Scientist: One helical asparagine stands out on the target, regulator of G protein signaling 2 from a teleost fish, because both CDR1 and CDR3 of the starting nanobody reach it.

The target is: MNSVLYLAQSQRSAEMDTLRSDSEPFESGHPSENKQKTWTSRLRYFLQNPSSPQDSSSRKISQRPTIDELNQWAKSFEYLLSHKYGRVAFRIFLKSEFCEENMEFWLACEKFTKIKSQSQLRTRARSIYKEFIKSKSPKEVNLDSHTKETIAQSLQWPAVSCFAKAQKIIYLLMENSSYPRFIESDLYKELCARARSS

The starting nanobody is: QVQLVESGGGLVQPGGSLRLSCAASGFTFSNHSMYWVRQPPGKGLEWVSGISLGGSVTIYADSVEGRFTIIRDNDKKMVYLQMTSLKTEDTAVYYCAKGIVPRGRLLLSYEGQGTQVTVSS

This is the structural model for those sequences.
Amino acid sequence: MNSVLYLAQSQRSAEMDTLRSDSEPFESGHPSENKQKTWTSRLRYFLQNPSSPQDSSSRKISQRPTIDELNQWAKSFEYLLSHKYGRVAFRIFLKSEFCEENMEFWLACEKFTKIKSQSQLRTRARSIYKEFIKSKSPKEVNLDSHTKETIAQSLQWPAVSCFAKAQKIIYLLMENSSYPRFIESDLYKELCARARSS
Amino acid sequence: QVQLVESGGGLVQPGGSLRLSCAASGFTFSNHSMYWVRQPPGKGLEWVSGISLGGSVTIYADSVEGRFTIIRDNDKKMVYLQMTSLKTEDTAVYYCAKGIVPRGRLLLSYEGQGTQVTVSS
């Protein structure tokens, strides 16, 4: 008696519609070698010249992840997402898998919880809805219909918590899918190799 | 073989409390998000709650939020559901489930026989 209940799905390309069991070999449908090399080059460039609205004025050479920090990324998705370089590296990886919208949505929801003005809450909630949640939106994240409807009903007078459940669902989706693949990726291994040789 | 063994169900009155337990074996427990799903009488399955690998993120269905608490113990390979303020509509067979992600879709896979919770005056 084995049954499954659908909770959420990634926005990955429909070309990946072959069911992957945990033990099944997958086709070589991983992004082309050209795309793999492209994000590897972007990561190397970023690590040499990290960018942030606030980084250019106070950047220290110790801003690169240490091997201890990299090891902590592999132990905890929460730690990876809390760490500035962890978020950047993970976003680069997600771009290579065509599911960066999950991380962008998660970050937008994090910033949303810090808004104090009701007027700004309404404006920002509608923007997040139109960008990530509304059917056929440009960066649609896949949520169940009940969660989408609950958010839609809250747009008139949104609480700071109106995206909390959706954000947690997307966190769980990433933790169970993209995160293990990131830790096994050549990108993460390259970061570890560079940190050891420094 | 994957095994999920649920226990702790029973008959309670409305407003009462129960704690469900799930013993897991046959897989690397700490590598899977864990969930509770339920099947009310004559209805289909619905998810109830979920918890991340390390326990830092929890989710709840709207109908149980504020009344139920999911907890996991990775050392003992256990998942719990603490239920309070129980209502008759909480009557169901409760199953423990592990998260799996075939083709980027988060699915809740359950294997056990479940544990019956009956809320009745």

What surrounds that asparagine?

Colleague: It is N176, numbering each chain sequentially, with no antibody scheme. The nanobody covers the target's helical surface from K165 to S177 and reaches E78, while CDR3 pairs with the target's L5 to L7 strand. All the structures and binding changes here are computational predictions, not experimental observations.

Scientist: In CDR3, G104 makes a backbone hydrogen bond with the target's S10. What does G104→R do?

Colleague: The mutant ranks about the same, so glycine stays. Arginine bonds to the backbone of the target's E97 instead, and the exchange may roughly balance.

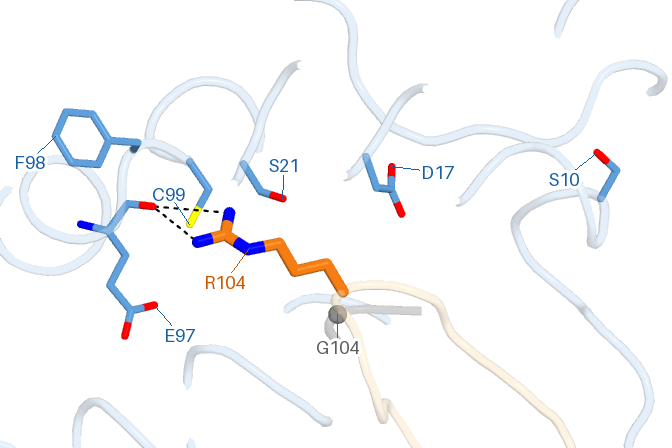
G104→R near target S10 and E97, with the old residue gray, the new one orange and target residues blue. Only one of the repeated predictions is pictured each time, with dashes for its possible hydrogen bonds; the description keeps to bonds found in a majority of the models.

Scientist: The binder's L106 lies against the target's L7, L172, L173 and N176, and its backbone pairs with L7 and A8. How about L106→V?

Colleague: It is predicted to bind far worse, and there is no reliable placement to read contacts from. Valine is shorter and branches near the backbone, so it probably cannot span strand and helix as leucine does.

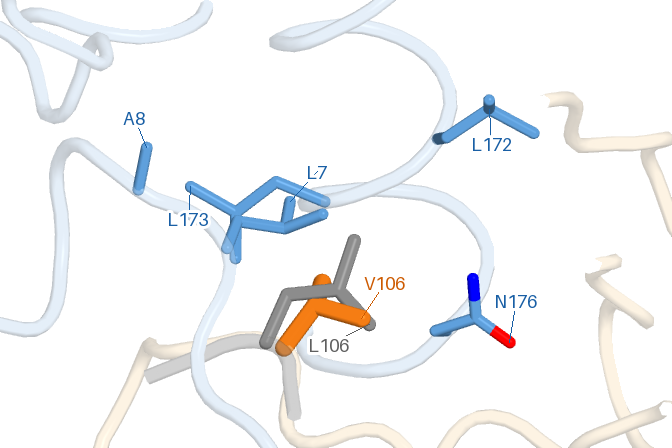
L106→V with target L7, A8, L172, L173 and N176.

Scientist: V57, in CDR2, rests on the target's K168 and Y171. What happens with V57→W?

Colleague: That ranks lower. Tryptophan keeps both partners and adds the target's W106, but nearby contacts rearrange: the binder's I59 leaves target L172, and its D62 loses a hydrogen bond to target H146. The large ring may fit only at its neighbours' expense.

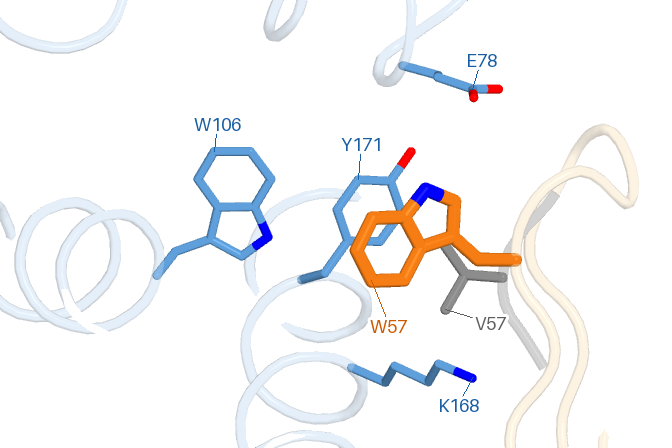
V57→W with target E78, W106, K168 and Y171.

Scientist: And L108→Y? This CDR3 leucine meets the target's L5 through both packing and a backbone hydrogen bond.

Colleague: The ranking is essentially unchanged, and leucine stays. Tyrosine loses the backbone bond but still lies against L5, which suggests that its ring supplies enough nonpolar surface.

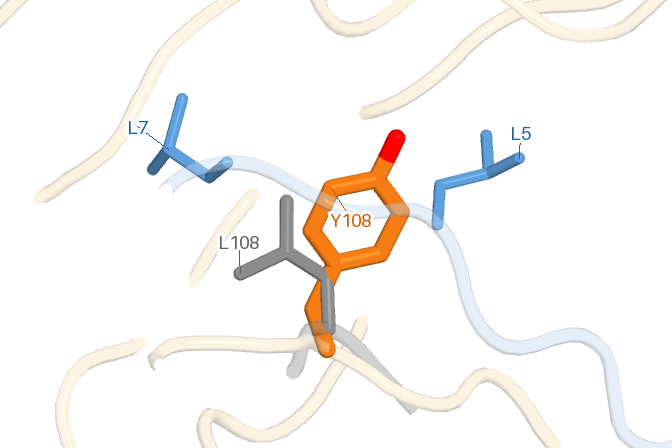
L108→Y beside target L5 and L7.

Scientist: S56 in CDR2 hydrogen-bonds to the target's E78. How does S56→F fare?

Colleague: It ranks level with the best design so far and is not kept. Phenylalanine leans on E78, and that packing perhaps offsets the missing hydrogen bond.

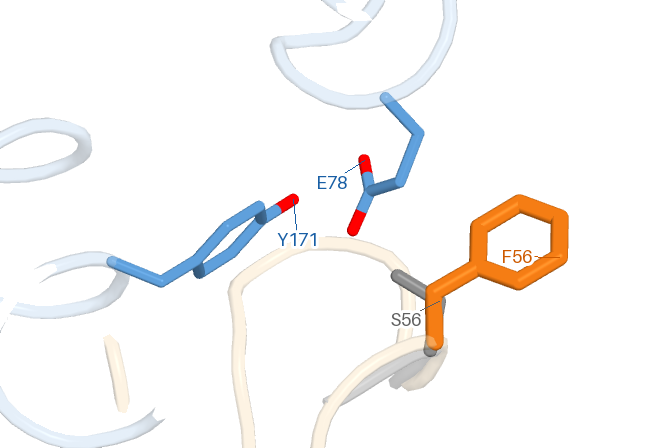
S56→F beside target E78 and Y171.

Scientist: Back at the binder's L108, on the target's L5, what about L108→H?

Colleague: This mutant ranks worse, and its position on the target is uncertain. Histidine's small, polar ring is plausibly a poorer partner for L5 than either leucine or tyrosine.

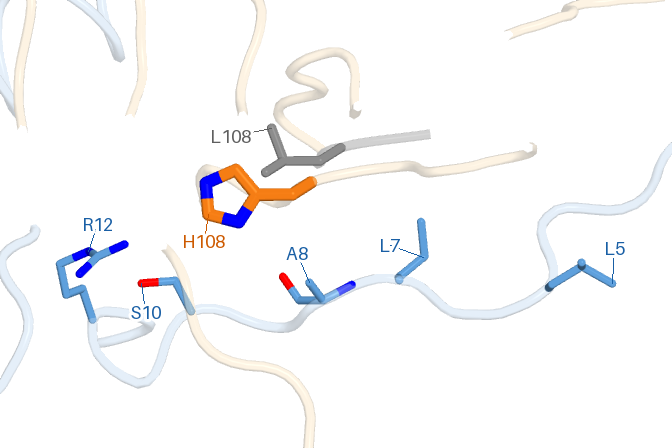
L108→H with target L5, L7, A8, S10 and R12.

Scientist: P102 in CDR3 has no consistent contact with the target. What comes of P102→R?

Colleague: It ranks higher and becomes the best design so far. Arginine has no lasting partner either. Elsewhere, the binder's V37 gains contact with target L5, and its Y110 loses a hydrogen bond to target S3. Removing proline may let the loop settle differently, but the contacts don't explain the gain.

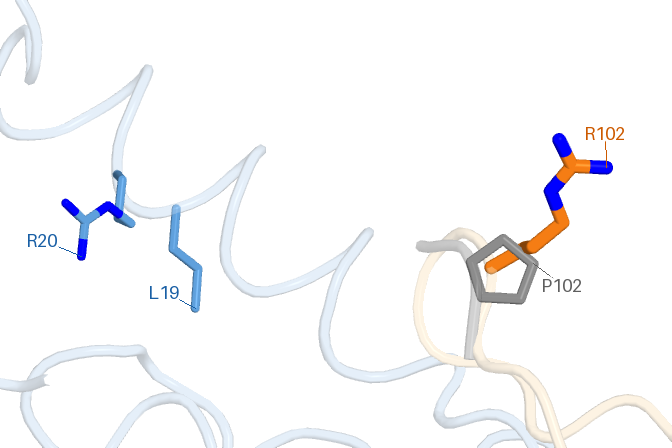
P102→R near target L19 and R20.

Scientist: With R102 in place, suppose the binder's valine on target K168 and Y171 changes, as V57→R.

Colleague: Predicted binding is far worse, with no dependable arrangement of the complex. Arginine would put a positive charge beside K168, where valine offers compact nonpolar packing. Both charge and size could count against it.

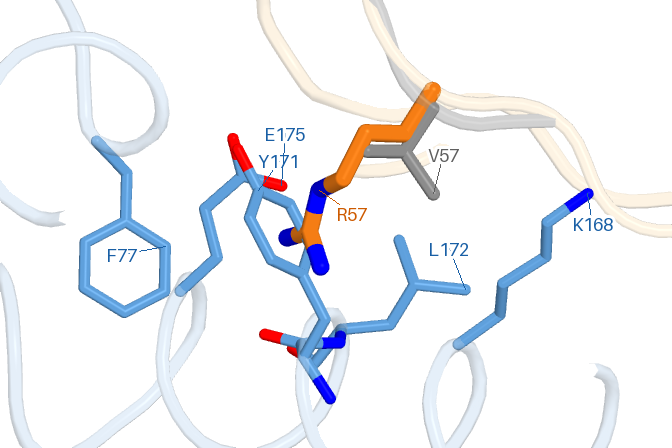
V57→R laid onto the earlier design's pose, with target K168, Y171, L172 and E175.

Scientist: N31 in CDR1 only grazes the target's N176. What does N31→F give?

Colleague: A mutant that ranks lower. Phenylalanine hardly reaches N176 either, and the nanobody shifts on the target. No local contact clearly accounts for the loss.

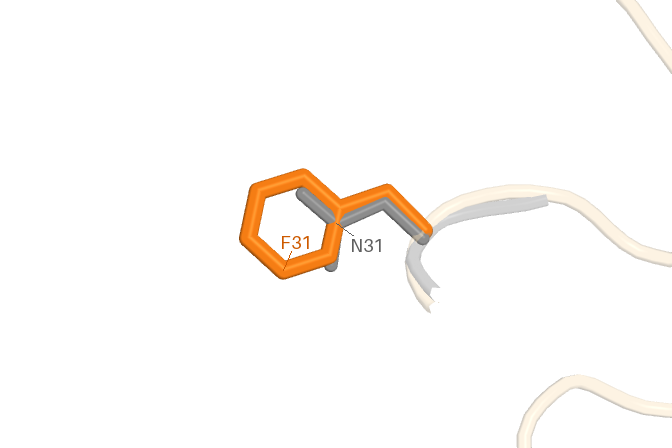
N31→F with the old binder laid onto the new pose and no target residue close enough to draw.

Scientist: G54 in CDR2 has no regular partner on the target. How about G54→T?

Colleague: It is predicted to bind better, so T54 joins R102 in the best design so far. Threonine hydrogen-bonds to the target's E78 and packs against it, and the binder's S56 now packs there too. A short side chain with a hydroxyl seems well placed to engage a carboxylate that glycine leaves untouched.

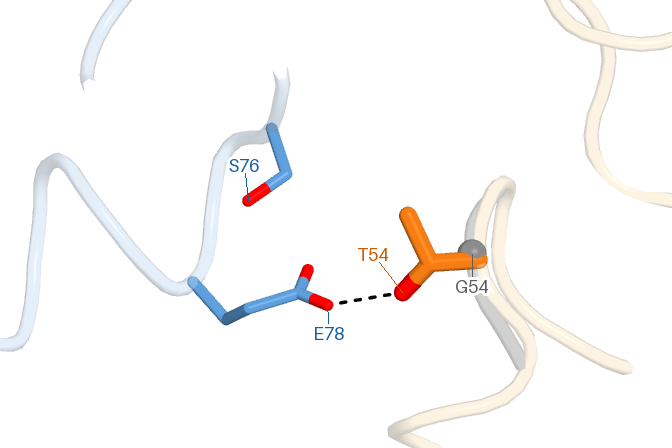
G54→T near target S76 and E78, with the old binder laid onto the new pose.

Scientist: S109, in CDR3, also lacks a persistent target contact. What about S109→I?

Colleague: There is no real change in rank, so serine remains. Isoleucine finds no stable partner either, which probably leaves its extra nonpolar surface unused.

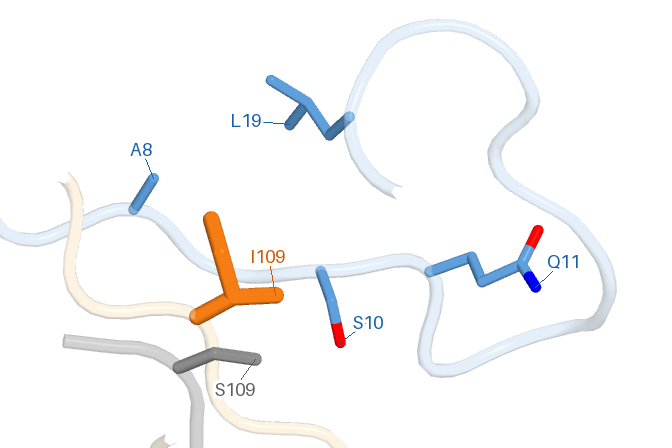
S109→I near target A8, S10, Q11 and L19.

Scientist: S33 in CDR1 hydrogen-bonds to the target's N176. Where does S33→V land?

Colleague: It ranks far lower. Valine touches the target's L172, E175 and N176, but the hydrogen bond is gone, and the binder's T54 and S56 stop packing on target E78. Nonpolar contact apparently cannot replace a small polar partner for the asparagine's amide.

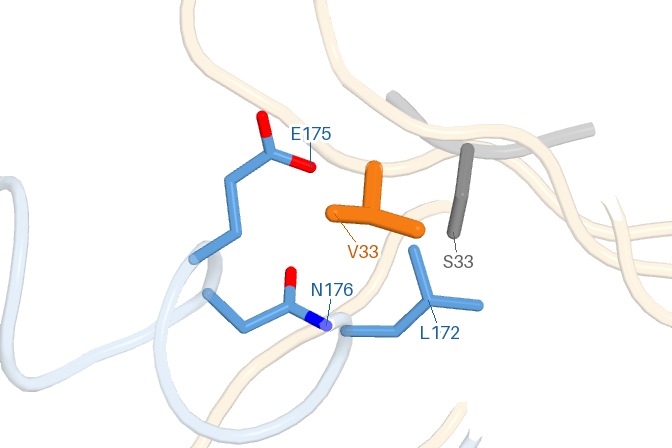
S33→V with target L172, E175 and N176.

Scientist: Y35, just past CDR1, now only brushes the target's L172. And Y35→W?

Colleague: The two designs rank alike, and tyrosine is retained. Tryptophan sits more fully on L172, but the binder's I59 loses that same contact, and its L108 comes off target L7. The packing looks redistributed more than increased.

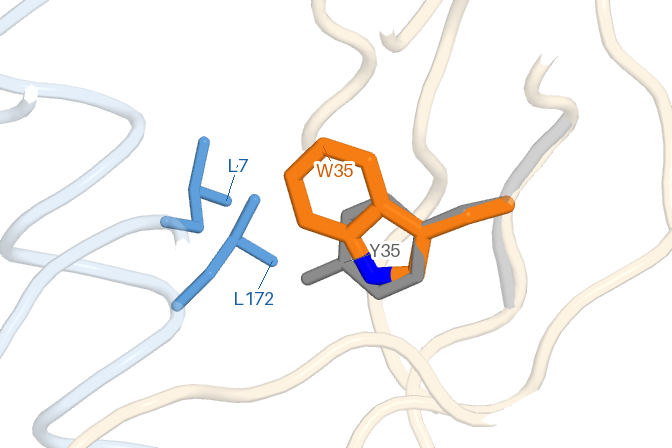
Y35→W near target L7 and L172, with the old binder laid onto the new pose.

Scientist: In the best design so far, R105 of CDR3 lies against the target's Y6. What does R105→K change?

Colleague: Predicted binding is about the same, so arginine stays. Lysine also rests on Y6, presumably because either long side chain can lie along the ring.

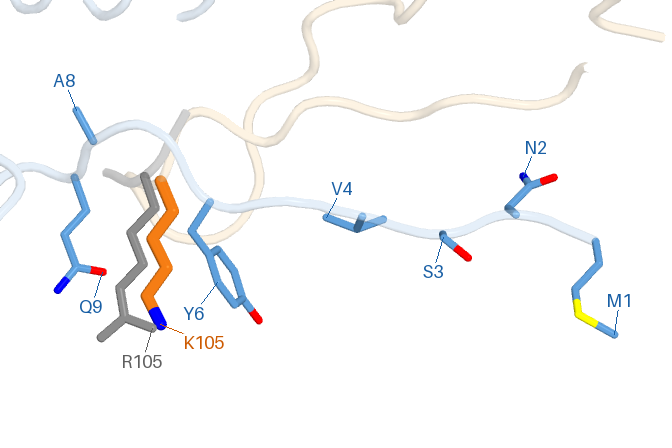
R105→K with target V4, Y6, A8 and Q9.

Scientist: Returning to the binder's S33 and its hydrogen bond with target N176, how does S33→P do?

Colleague: It is predicted to bind far worse. Proline contacts the target's E175 and N176 but has neither a hydroxyl nor a backbone NH. Its rigidity may matter too, though the bond lost with both valine and proline is the simplest shared explanation.

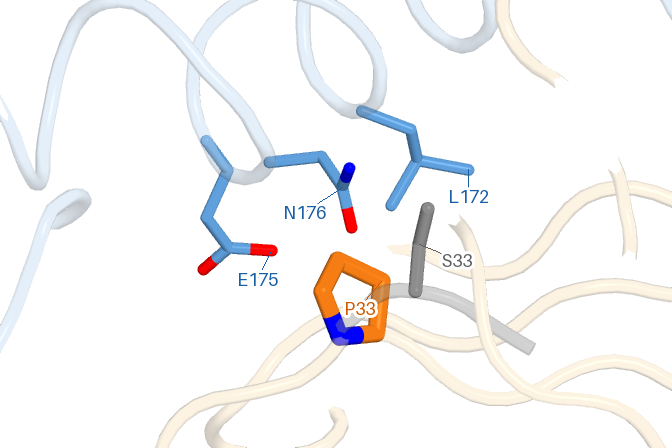
S33→P with target L172, E175 and N176.

Scientist: The binder's L106 currently sits against the target's L172 and N176. What about L106→M?

Colleague: That mutation leaves the rank much as it is and is not carried forward. Methionine holds both contacts and adds target L173, while the binder's S33 gains a backbone hydrogen bond to N176. Set beside valine, it suggests that this position needs nonpolar reach more than leucine's exact shape.

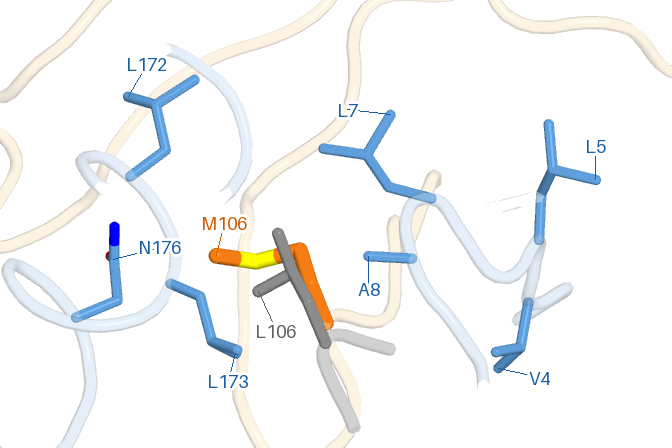
L106→M with target L7, L172, L173 and N176.

Scientist: And V57→M, at the CDR2 position against the target's K168 and Y171?

Colleague: It ranks about equally, so valine stays. Methionine keeps both partners and reaches target L172. The binder's I59 trades L172 for target K165 and I169, and its T54 stops packing on target E78. A flexible, uncharged chain seems easier to accommodate here than tryptophan or arginine.

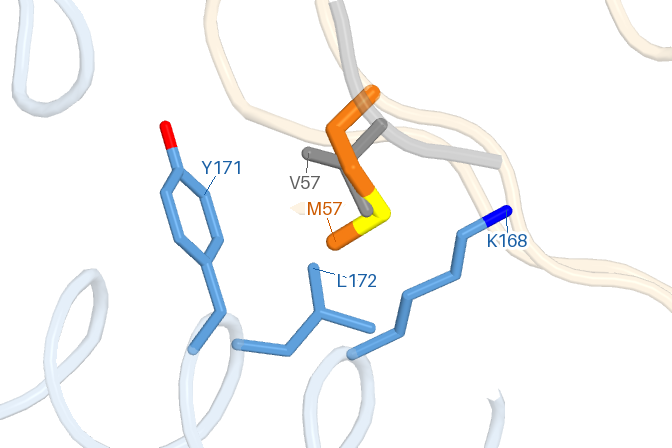
V57→M with target K168, Y171 and L172.

Scientist: Which design comes out best overall?

Colleague: The one carrying G54→T/P102→R, which ranks far better than the start and has a confidently predicted interface.

Its sequence is: QVQLVESGGGLVQPGGSLRLSCAASGFTFSNHSMYWVRQPPGKGLEWVSGISLTGSVTIYADSVEGRFTIIRDNDKKMVYLQMTSLKTEDTAVYYCAKGIVRRGRLLLSYEGQGTQVTVSS

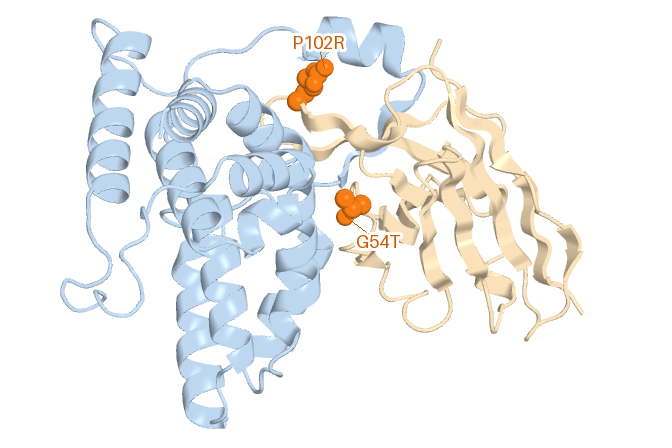
The whole final complex, with the target pale blue, the binder pale orange and the side chains from G54→T/P102→R as orange spheres.

Scientist: So what does this target want from a binder?

Colleague: The predictions favor small hydrogen-bonding side chains at two spots: serine at binder position 33 for the target's N176, and threonine at 54 for its E78. S56 also engages E78, though phenylalanine serves about as well. Arginine is favored over proline at 102, for reasons the contacts leave open.

Along the target's helical surface, they favor nonpolar side chains of suitable size: leucine or methionine at binder position 106 against L172 and N176, and valine or methionine at 57 against K168 and Y171. On the target's strand, L5 accepts leucine or tyrosine at binder position 108, and Y6 accepts arginine or lysine at 105. The binder's L53, T58, I59, Y60, V101 and L107 also make contact, and its D62 forms a salt bridge with target K165, but no mutant tests them.

The predictions weigh most heavily against valine or proline at binder position 33, valine at 106 and arginine at 57, and also against tryptophan at 57, histidine at 108 and phenylalanine at 31. They favor keeping the polar partners and the fit of neighbouring side chains over simply adding bulk.